Designing a minibinder for an Arthrobacter DUF7793 protein

The target is a DUF7793 domain-containing protein from an unclassified Arthrobacter.

Target sequence: MSLKAVRGVEESEVLIGETKGTIGLAAGILHLRWAPGQSINEEDALAAMTAARKICGSQRYPLLVTLAAPVWLSCRARKVLTRPGPATRIALLGSSPVDAVMAKFFLAGNSLPCPARYFTSADKAAAWRRDMAR

Starting binder sequence: MSEEKKEVKKLIKEAVKEIEKFAKKDDYKGLKKYIKTKKFEKIMKKINKYLDPKDPNTKENLKFYYFIIEELIDQKLPDAIIEFLESVVN

Backbone model:
Amino acid sequence: MSLKAVRGVEESEVLIGETKGTIGLAAGILHLRWAPGQSINEEDALAAMTAARKICGSQRYPLLVTLAAPVWLSCRARKVLTRPGPATRIALLGSSPVDAVMAKFFLAGNSLPCPARYFTSADKAAAWRRDMAR
Amino acid sequence: MSEEKKEVKKLIKEAVKEIEKFAKKDDYKGLKKYIKTKKFEKIMKKINKYLDPKDPNTKENLKFYYFIIEELIDQKLPDAIIEFLESVVN
């Protein structure tokens, strides 16, 4: 299945908790957006993963995570978010030193199920998501 | 503004004041010592409880938050530490 040719994929957006963030699929990219100043616990992370699986069905998509610095993320939530899921790649998009340090912590170790990188440029994150061969 | 939020905001202002004092002196060794005091730990526990009052996993959450703060001290970025703390109530 080609990522570039998913014509007619509907945009969908699902709330994580009432105010914690959103997850949705648009133009073949799964987008997770955390709300600023929120604490993300294990239950929130499980809800995000469940929603991602429901949105994607049997398909897999590149994932963009927009970090809303600062988002207060528990260690248990981090463990859930590193489990195998529908993402083919994970781009973490941040804008602050706090985002960079959180990404460093999140990306540490060998437990991630797919390639993942941190970016401060949306254009570079988009370019990396398109490079399926690399 | 809730009473819990007002209390946390006051505690964050106290912590920010101390962090600014160490930063002005370029005293990052002192800043590392300050964040390890019982006083600062109490503030972080209050922040953690305010952010997620139902989560009993205080120790594990504090490890993560201290990782962030210690990394920012090592990078000599006190303004980022202040931003991180102040975001709790903004």

All structures and binding effects described here come from computation, not measurement.

1. Problem: The starting binder is our first baseline. Its Asn61, in helix 4, rests against target Ser74. Predict the outcome of N61H on complex formation. Solution: Complex formation is predicted to be strongly disfavoured. His61 reaches target Trp72, but binder Met44, Leu51 and Asp52 lose contacts, suggesting that the ring displaces its neighbours.

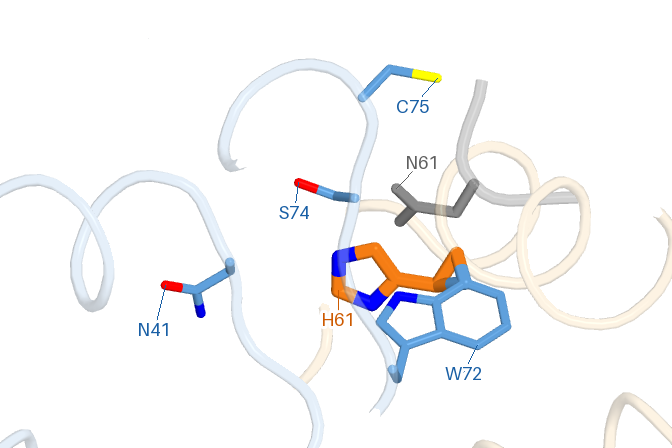
N61H near target Trp72 and Ser74, with the old side chain gray, the new one orange and target residues blue. Only one of the repeated predictions is pictured each time, with dashes for its possible hydrogen bonds; some don't hold up in repeat predictions, and the text doesn't count them.

2. Problem: Binder Ile68 (helix 4) touches target Val101 and Met102, while binder Phe84 (helix 5) meets target Pro70, Trp72 and Val98. Does I68H/F84G damage the interface? Solution: Yes, predicted binding suffers greatly. The mutant cannot be placed reliably on the target. Lost hydrophobic packing is a plausible cause, though neither mutation can be blamed alone.

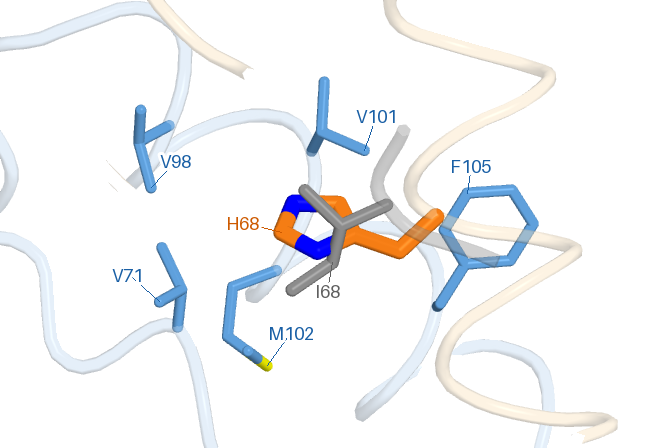
I68H near target Val98, Val101 and Met102.

3. Problem: Binder Glu60, in helix 4, lies against target Cys75. How would binding shift with E60Q? Solution: It is predicted to stay about the same, so the baseline stands. Glutamine keeps the contact, which apparently needs no negative charge.

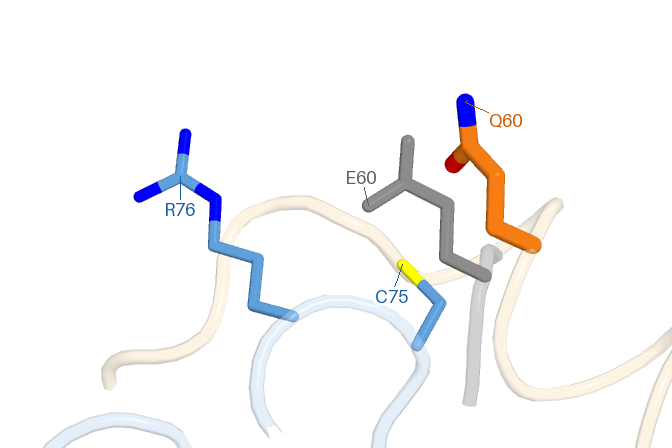
E60Q beside target Cys75 and Arg76.

4. Problem: Binder Phe84 sits among target Pro70, Trp72 and Val98. Should we expect F84Y to leave binding intact, or change it? Solution: The predicted change is for the better, and this mutant becomes the baseline. Tyr84 keeps those partners and adds a backbone hydrogen bond with Trp72. Binder Tyr65 gains target Leu73, while binder Ile68 loses target Met102. Preserved aromatic packing plus the new bond may explain the gain.

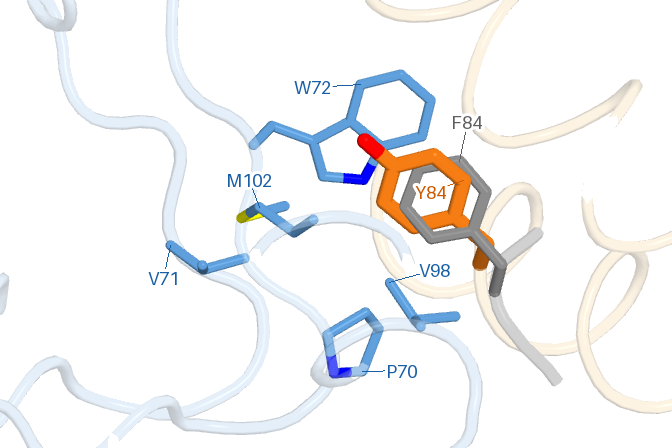
F84Y among target Pro70, Trp72 and Val98.

5. Problem: Binder Phe64, in helix 4, nestles against target Arg78, Met102 and Phe105. Could F64R cost the binder some grip? Solution: Yes, the modelled grip loosens sharply. Arg64 hydrogen-bonds to the target's Leu73 backbone and touches Cys75 and Phe105, but leaves Arg78 and Met102. Binder Tyr65 loses its own bond to that backbone. A positive charge probably suits this largely hydrophobic patch poorly.

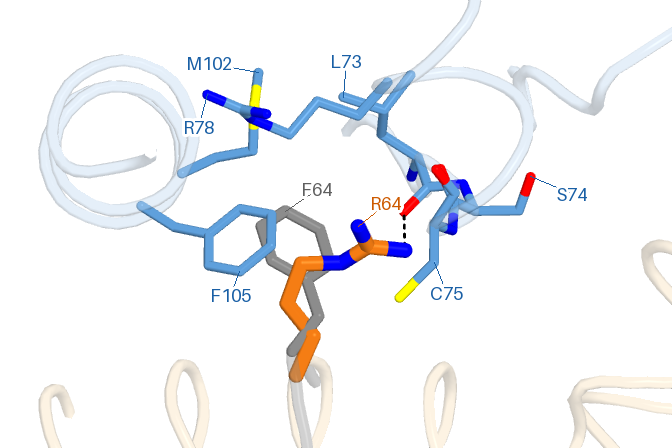
F64R near target Leu73, Arg78, Met102 and Phe105.

6. Problem: Binder Ile68 touches target Val101, and binder Leu77, in a loop, touches target Pro97. Is I68M/L77W predicted to improve on the baseline? Solution: No, it is a predicted step backward. Both contacts persist and Met68 adds target Met102, but binder Tyr65 loses its hold on target Leu73. The new side chains may shift helix 4, although their separate effects are unknown.

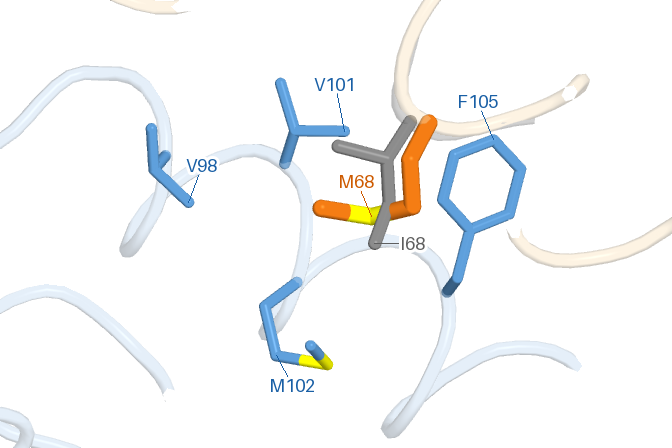
I68M near target Val101 and Met102.

7. Problem: Binder Asp55, in a loop, leans on target Arg76. Predict the outcome of D55V on complex formation. Solution: Complex formation is predicted to be essentially unaffected, and the baseline stays. Valine only grazes Arg76, suggesting that the aspartate contributes little.

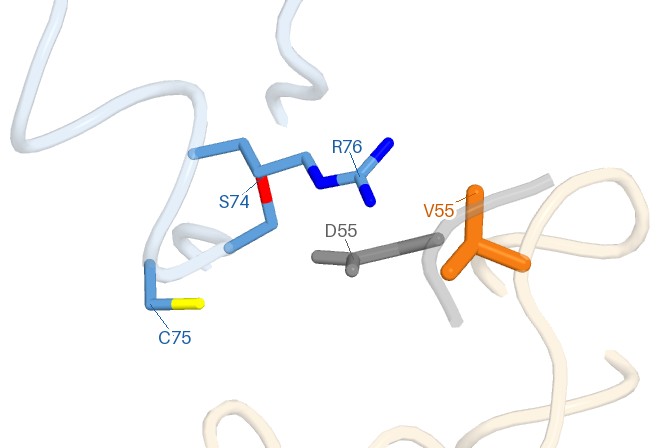
D55V near target Cys75 and Arg76.

8. Problem: In helix 4, binder Tyr65 contacts target Trp72 and Leu73, hydrogen-bonding to the latter's backbone. Binder Phe67 meets target Val101 and Phe105. Does Y65I/F67Y damage the interface? Solution: Yes, binding is expected to suffer. Tyr67 keeps its partners, but Ile65 retains only Trp72, which binder Met44 and Ile47 no longer reach. The lost hydrogen bond may matter, though this pair alone cannot establish that.

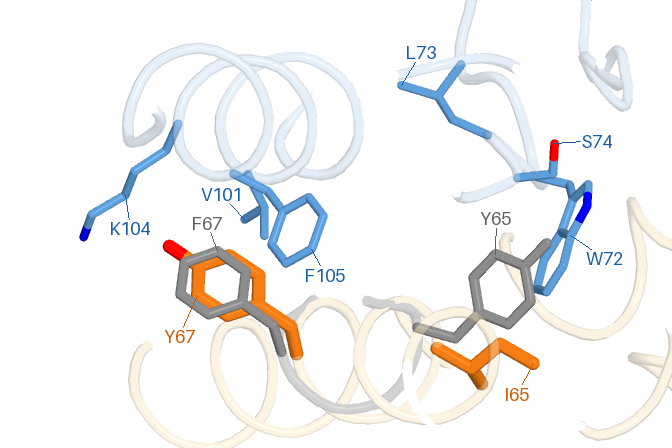
Y65I/F67Y near target Trp72, Leu73, Val101 and Phe105.

9. Problem: Binder Ile68 rests on target Val101. How would binding shift with I68Y? Solution: It is predicted to weaken greatly. Tyr68 adds target Met102, but binder Tyr65 loses both its packing and its hydrogen bond with target Leu73. As with methionine, a longer side chain here may push a neighbour out of position.

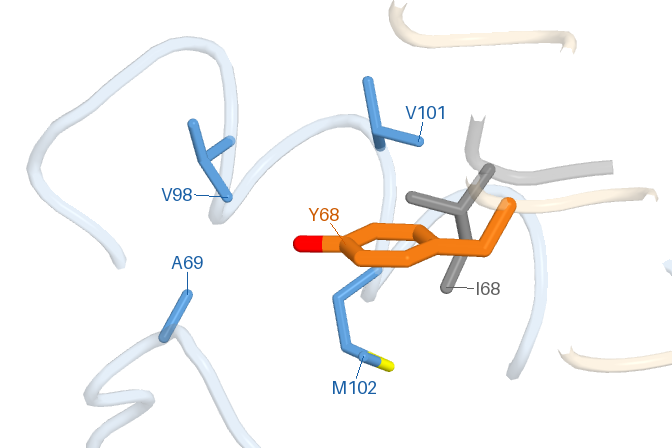
I68Y near target Val98, Val101 and Met102.

10. Problem: Binder Phe67 lies against target Val101 and Phe105. Should we expect F67Y alone to leave binding intact, or change it? Solution: Predicted binding improves, and the mutation joins the baseline. Tyr67 has the same partners, so the contacts do not explain the gain. The result does point to Y65I as the likely liability in mutant 8.

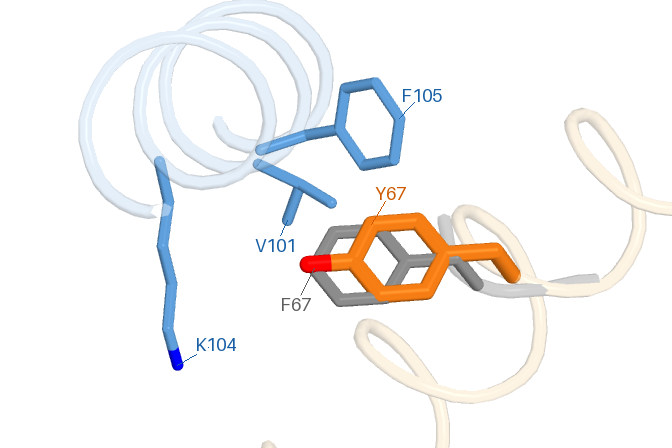
F67Y beside target Val101, Lys104 and Phe105.

11. Problem: Binder Asn57, in a loop, touches target Cys75, while binder Phe64 meets target Arg78, Met102 and Phe105. Could N57Q/F64V cost some grip? Solution: Yes, the computed grip loosens. Gln57 moves to target Arg76, and Val64 reaches only target Cys75 and Phe105. Valine may underfill the ring's space, but either mutation could contribute.

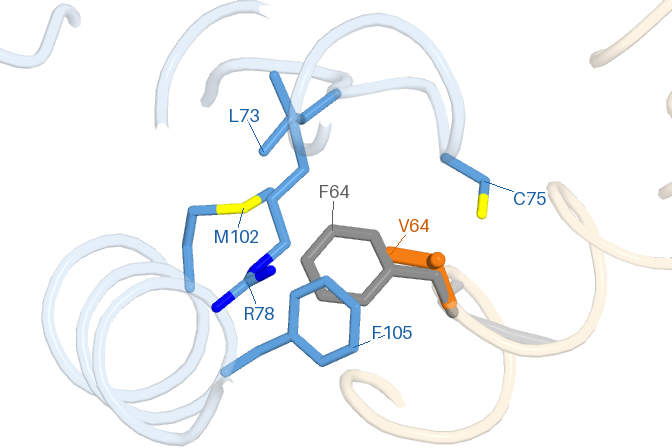
F64V near target Cys75, Met102 and Phe105.

12. Problem: Binder Tyr65 touches target Trp72 and Leu73 and bonds to the Leu73 backbone. Is Y65F predicted to improve on the baseline? Solution: No, it is a large predicted step backward. Phe65 keeps Trp72 but loses Leu73, and binder Leu51 loses its backbone hydrogen bond with target Ser39. Since only a hydroxyl is removed, that group probably helps seat the binder.

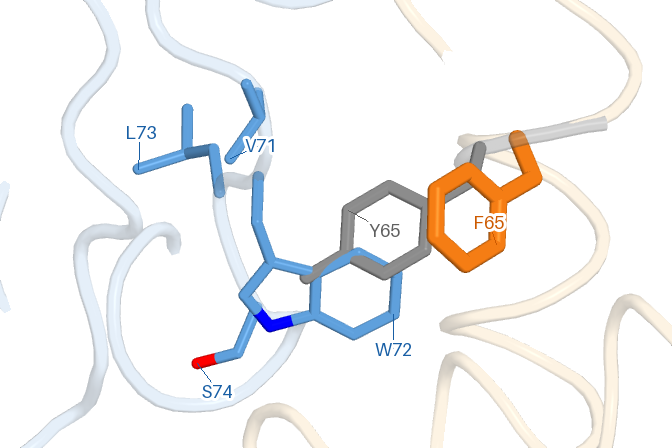
Y65F beside target Trp72 and Leu73.

13. Problem: In a binder loop, Asp52 just brushes target Asn41, and Pro56 has no consistent target partner. Predict the outcome of D52F/P56E on complex formation. Solution: Complex formation is predicted to be favoured, and both mutations enter the baseline. Phe52 spreads across target Ser39, Ile40, Asn41, Trp72, Leu73 and Ser74, while Glu56 only skims target Arg76. Burial of the new ring is a plausible reason, though neither mutation is tested alone.

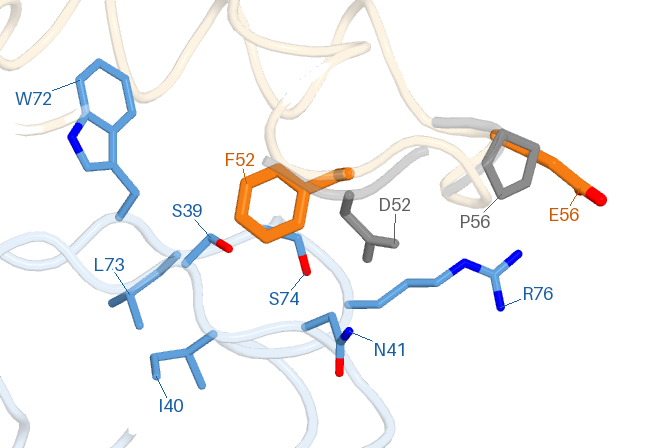
D52F/P56E near target Ser39, Asn41, Trp72 and Arg76.

14. Problem: Binder Asn57 contacts target Cys75, and binder Tyr67 contacts target Val101 and Phe105. Does N57G/Y67D damage the interface? Solution: No, predicted binding holds, and the baseline is unchanged. Gly57 lightly brushes target Cys75 and Arg76, while Asp67 keeps only Phe105. Binder Glu56 gains a hydrogen bond to the backbone of target Glu42, which may offset the lost packing despite bringing like charges together.

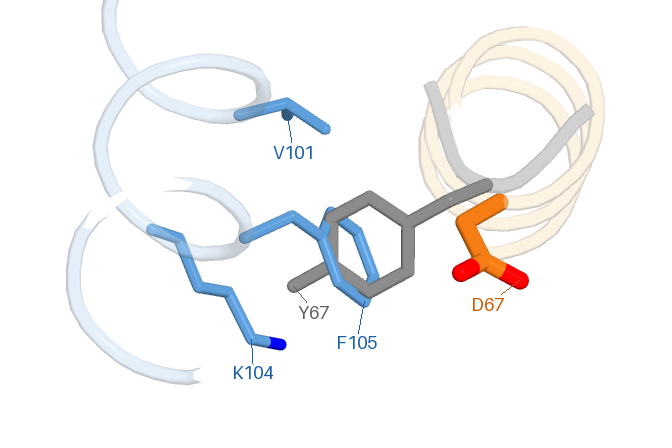
Y67D beside target Val101, Lys104 and Phe105.

15. Problem: Binder Glu56 scarcely reaches target Arg76. How would binding shift with E56D? Solution: It is predicted to shift little, so Glu56 stays. Asp56 forms a salt bridge with Arg76, while binder Asn57 loses target Cys75. These changes may cancel, or the bridge may be worth little in a loop.

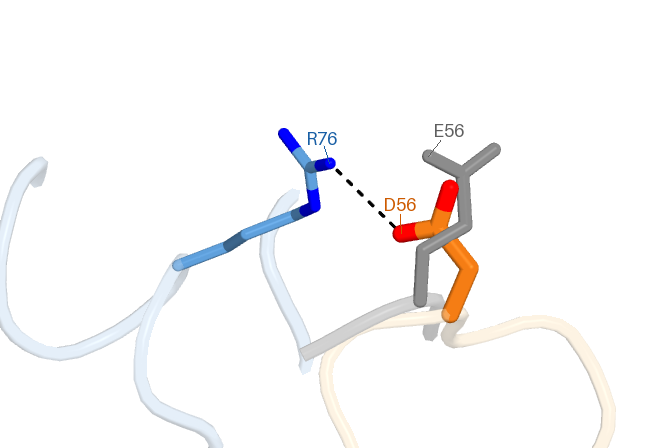
E56D beside target Arg76.

16. Problem: Binder Phe64 now contacts target Leu73, Arg78, Met102 and Phe105. Is F64N predicted to improve on the baseline? Solution: No, predicted binding is worse. Asn64 keeps only Phe105. A new salt bridge between binder Glu60 and target Lys79 apparently cannot replace the ring's packing.

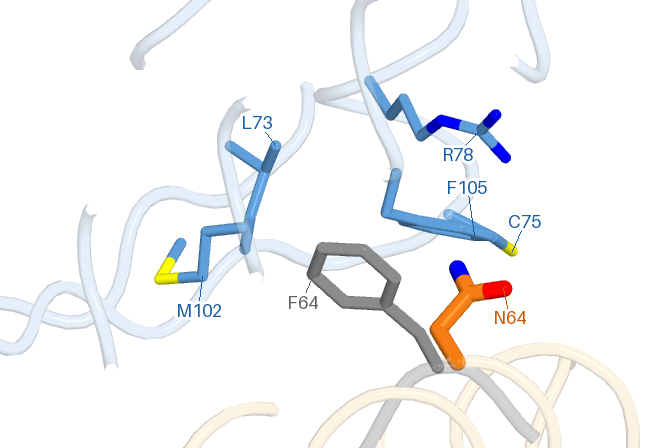
F64N near target Leu73, Arg78, Met102 and Phe105.

The best design overall carries D52F/P56E/F67Y/F84Y. It is predicted to bind far better than the starting binder, with a confidently modelled interface.

Final binder sequence: MSEEKKEVKKLIKEAVKEIEKFAKKDDYKGLKKYIKTKKFEKIMKKINKYLFPKDENTKENLKFYYYIIEELIDQKLPDAIIEYLESVVN

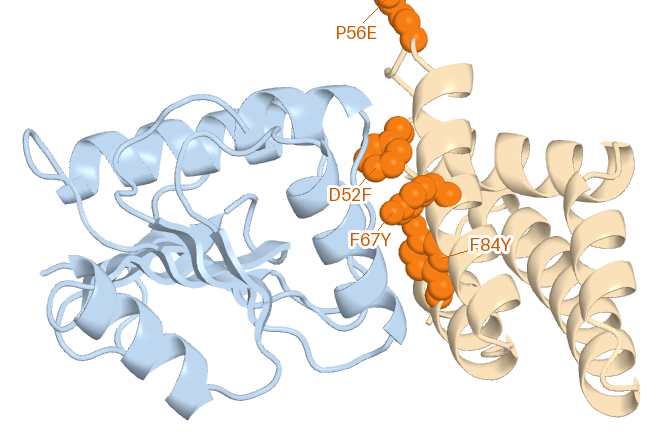
The final complex, with the target pale blue, the binder pale orange and side chains that differ from the start as orange spheres.

What does this target want from a binder? The predictions favour hydrophobic and aromatic coverage of two regions. Binder Met44, Ile47, Leu51, Phe52, Tyr65, Tyr84 and Val88 gather around target Trp72, to which binder Ser87 hydrogen-bonds. Binder Phe64, Tyr67, Ile68, Leu72 and Leu77 cover the target helix from Pro97 to Phe105, beside a salt bridge from binder Glu71 to target Lys104.

On the binder, the predictions favour phenylalanine at 64, tyrosine at 84, and phenylalanine at 52, introduced together with Glu56. They also favour tyrosine at 65, although its bond to target Leu73 is not evident in the final model. Tyrosine beats phenylalanine at 67, yet aspartate is tolerated there alongside Gly57. Positions 55, 56 and 60 appear more forgiving.

The predictions argue against histidine at 61, small or charged residues at 64, removing the hydroxyl at 65, and extra bulk at 68. A new contact seems to offer little when it costs neighbouring residues theirs.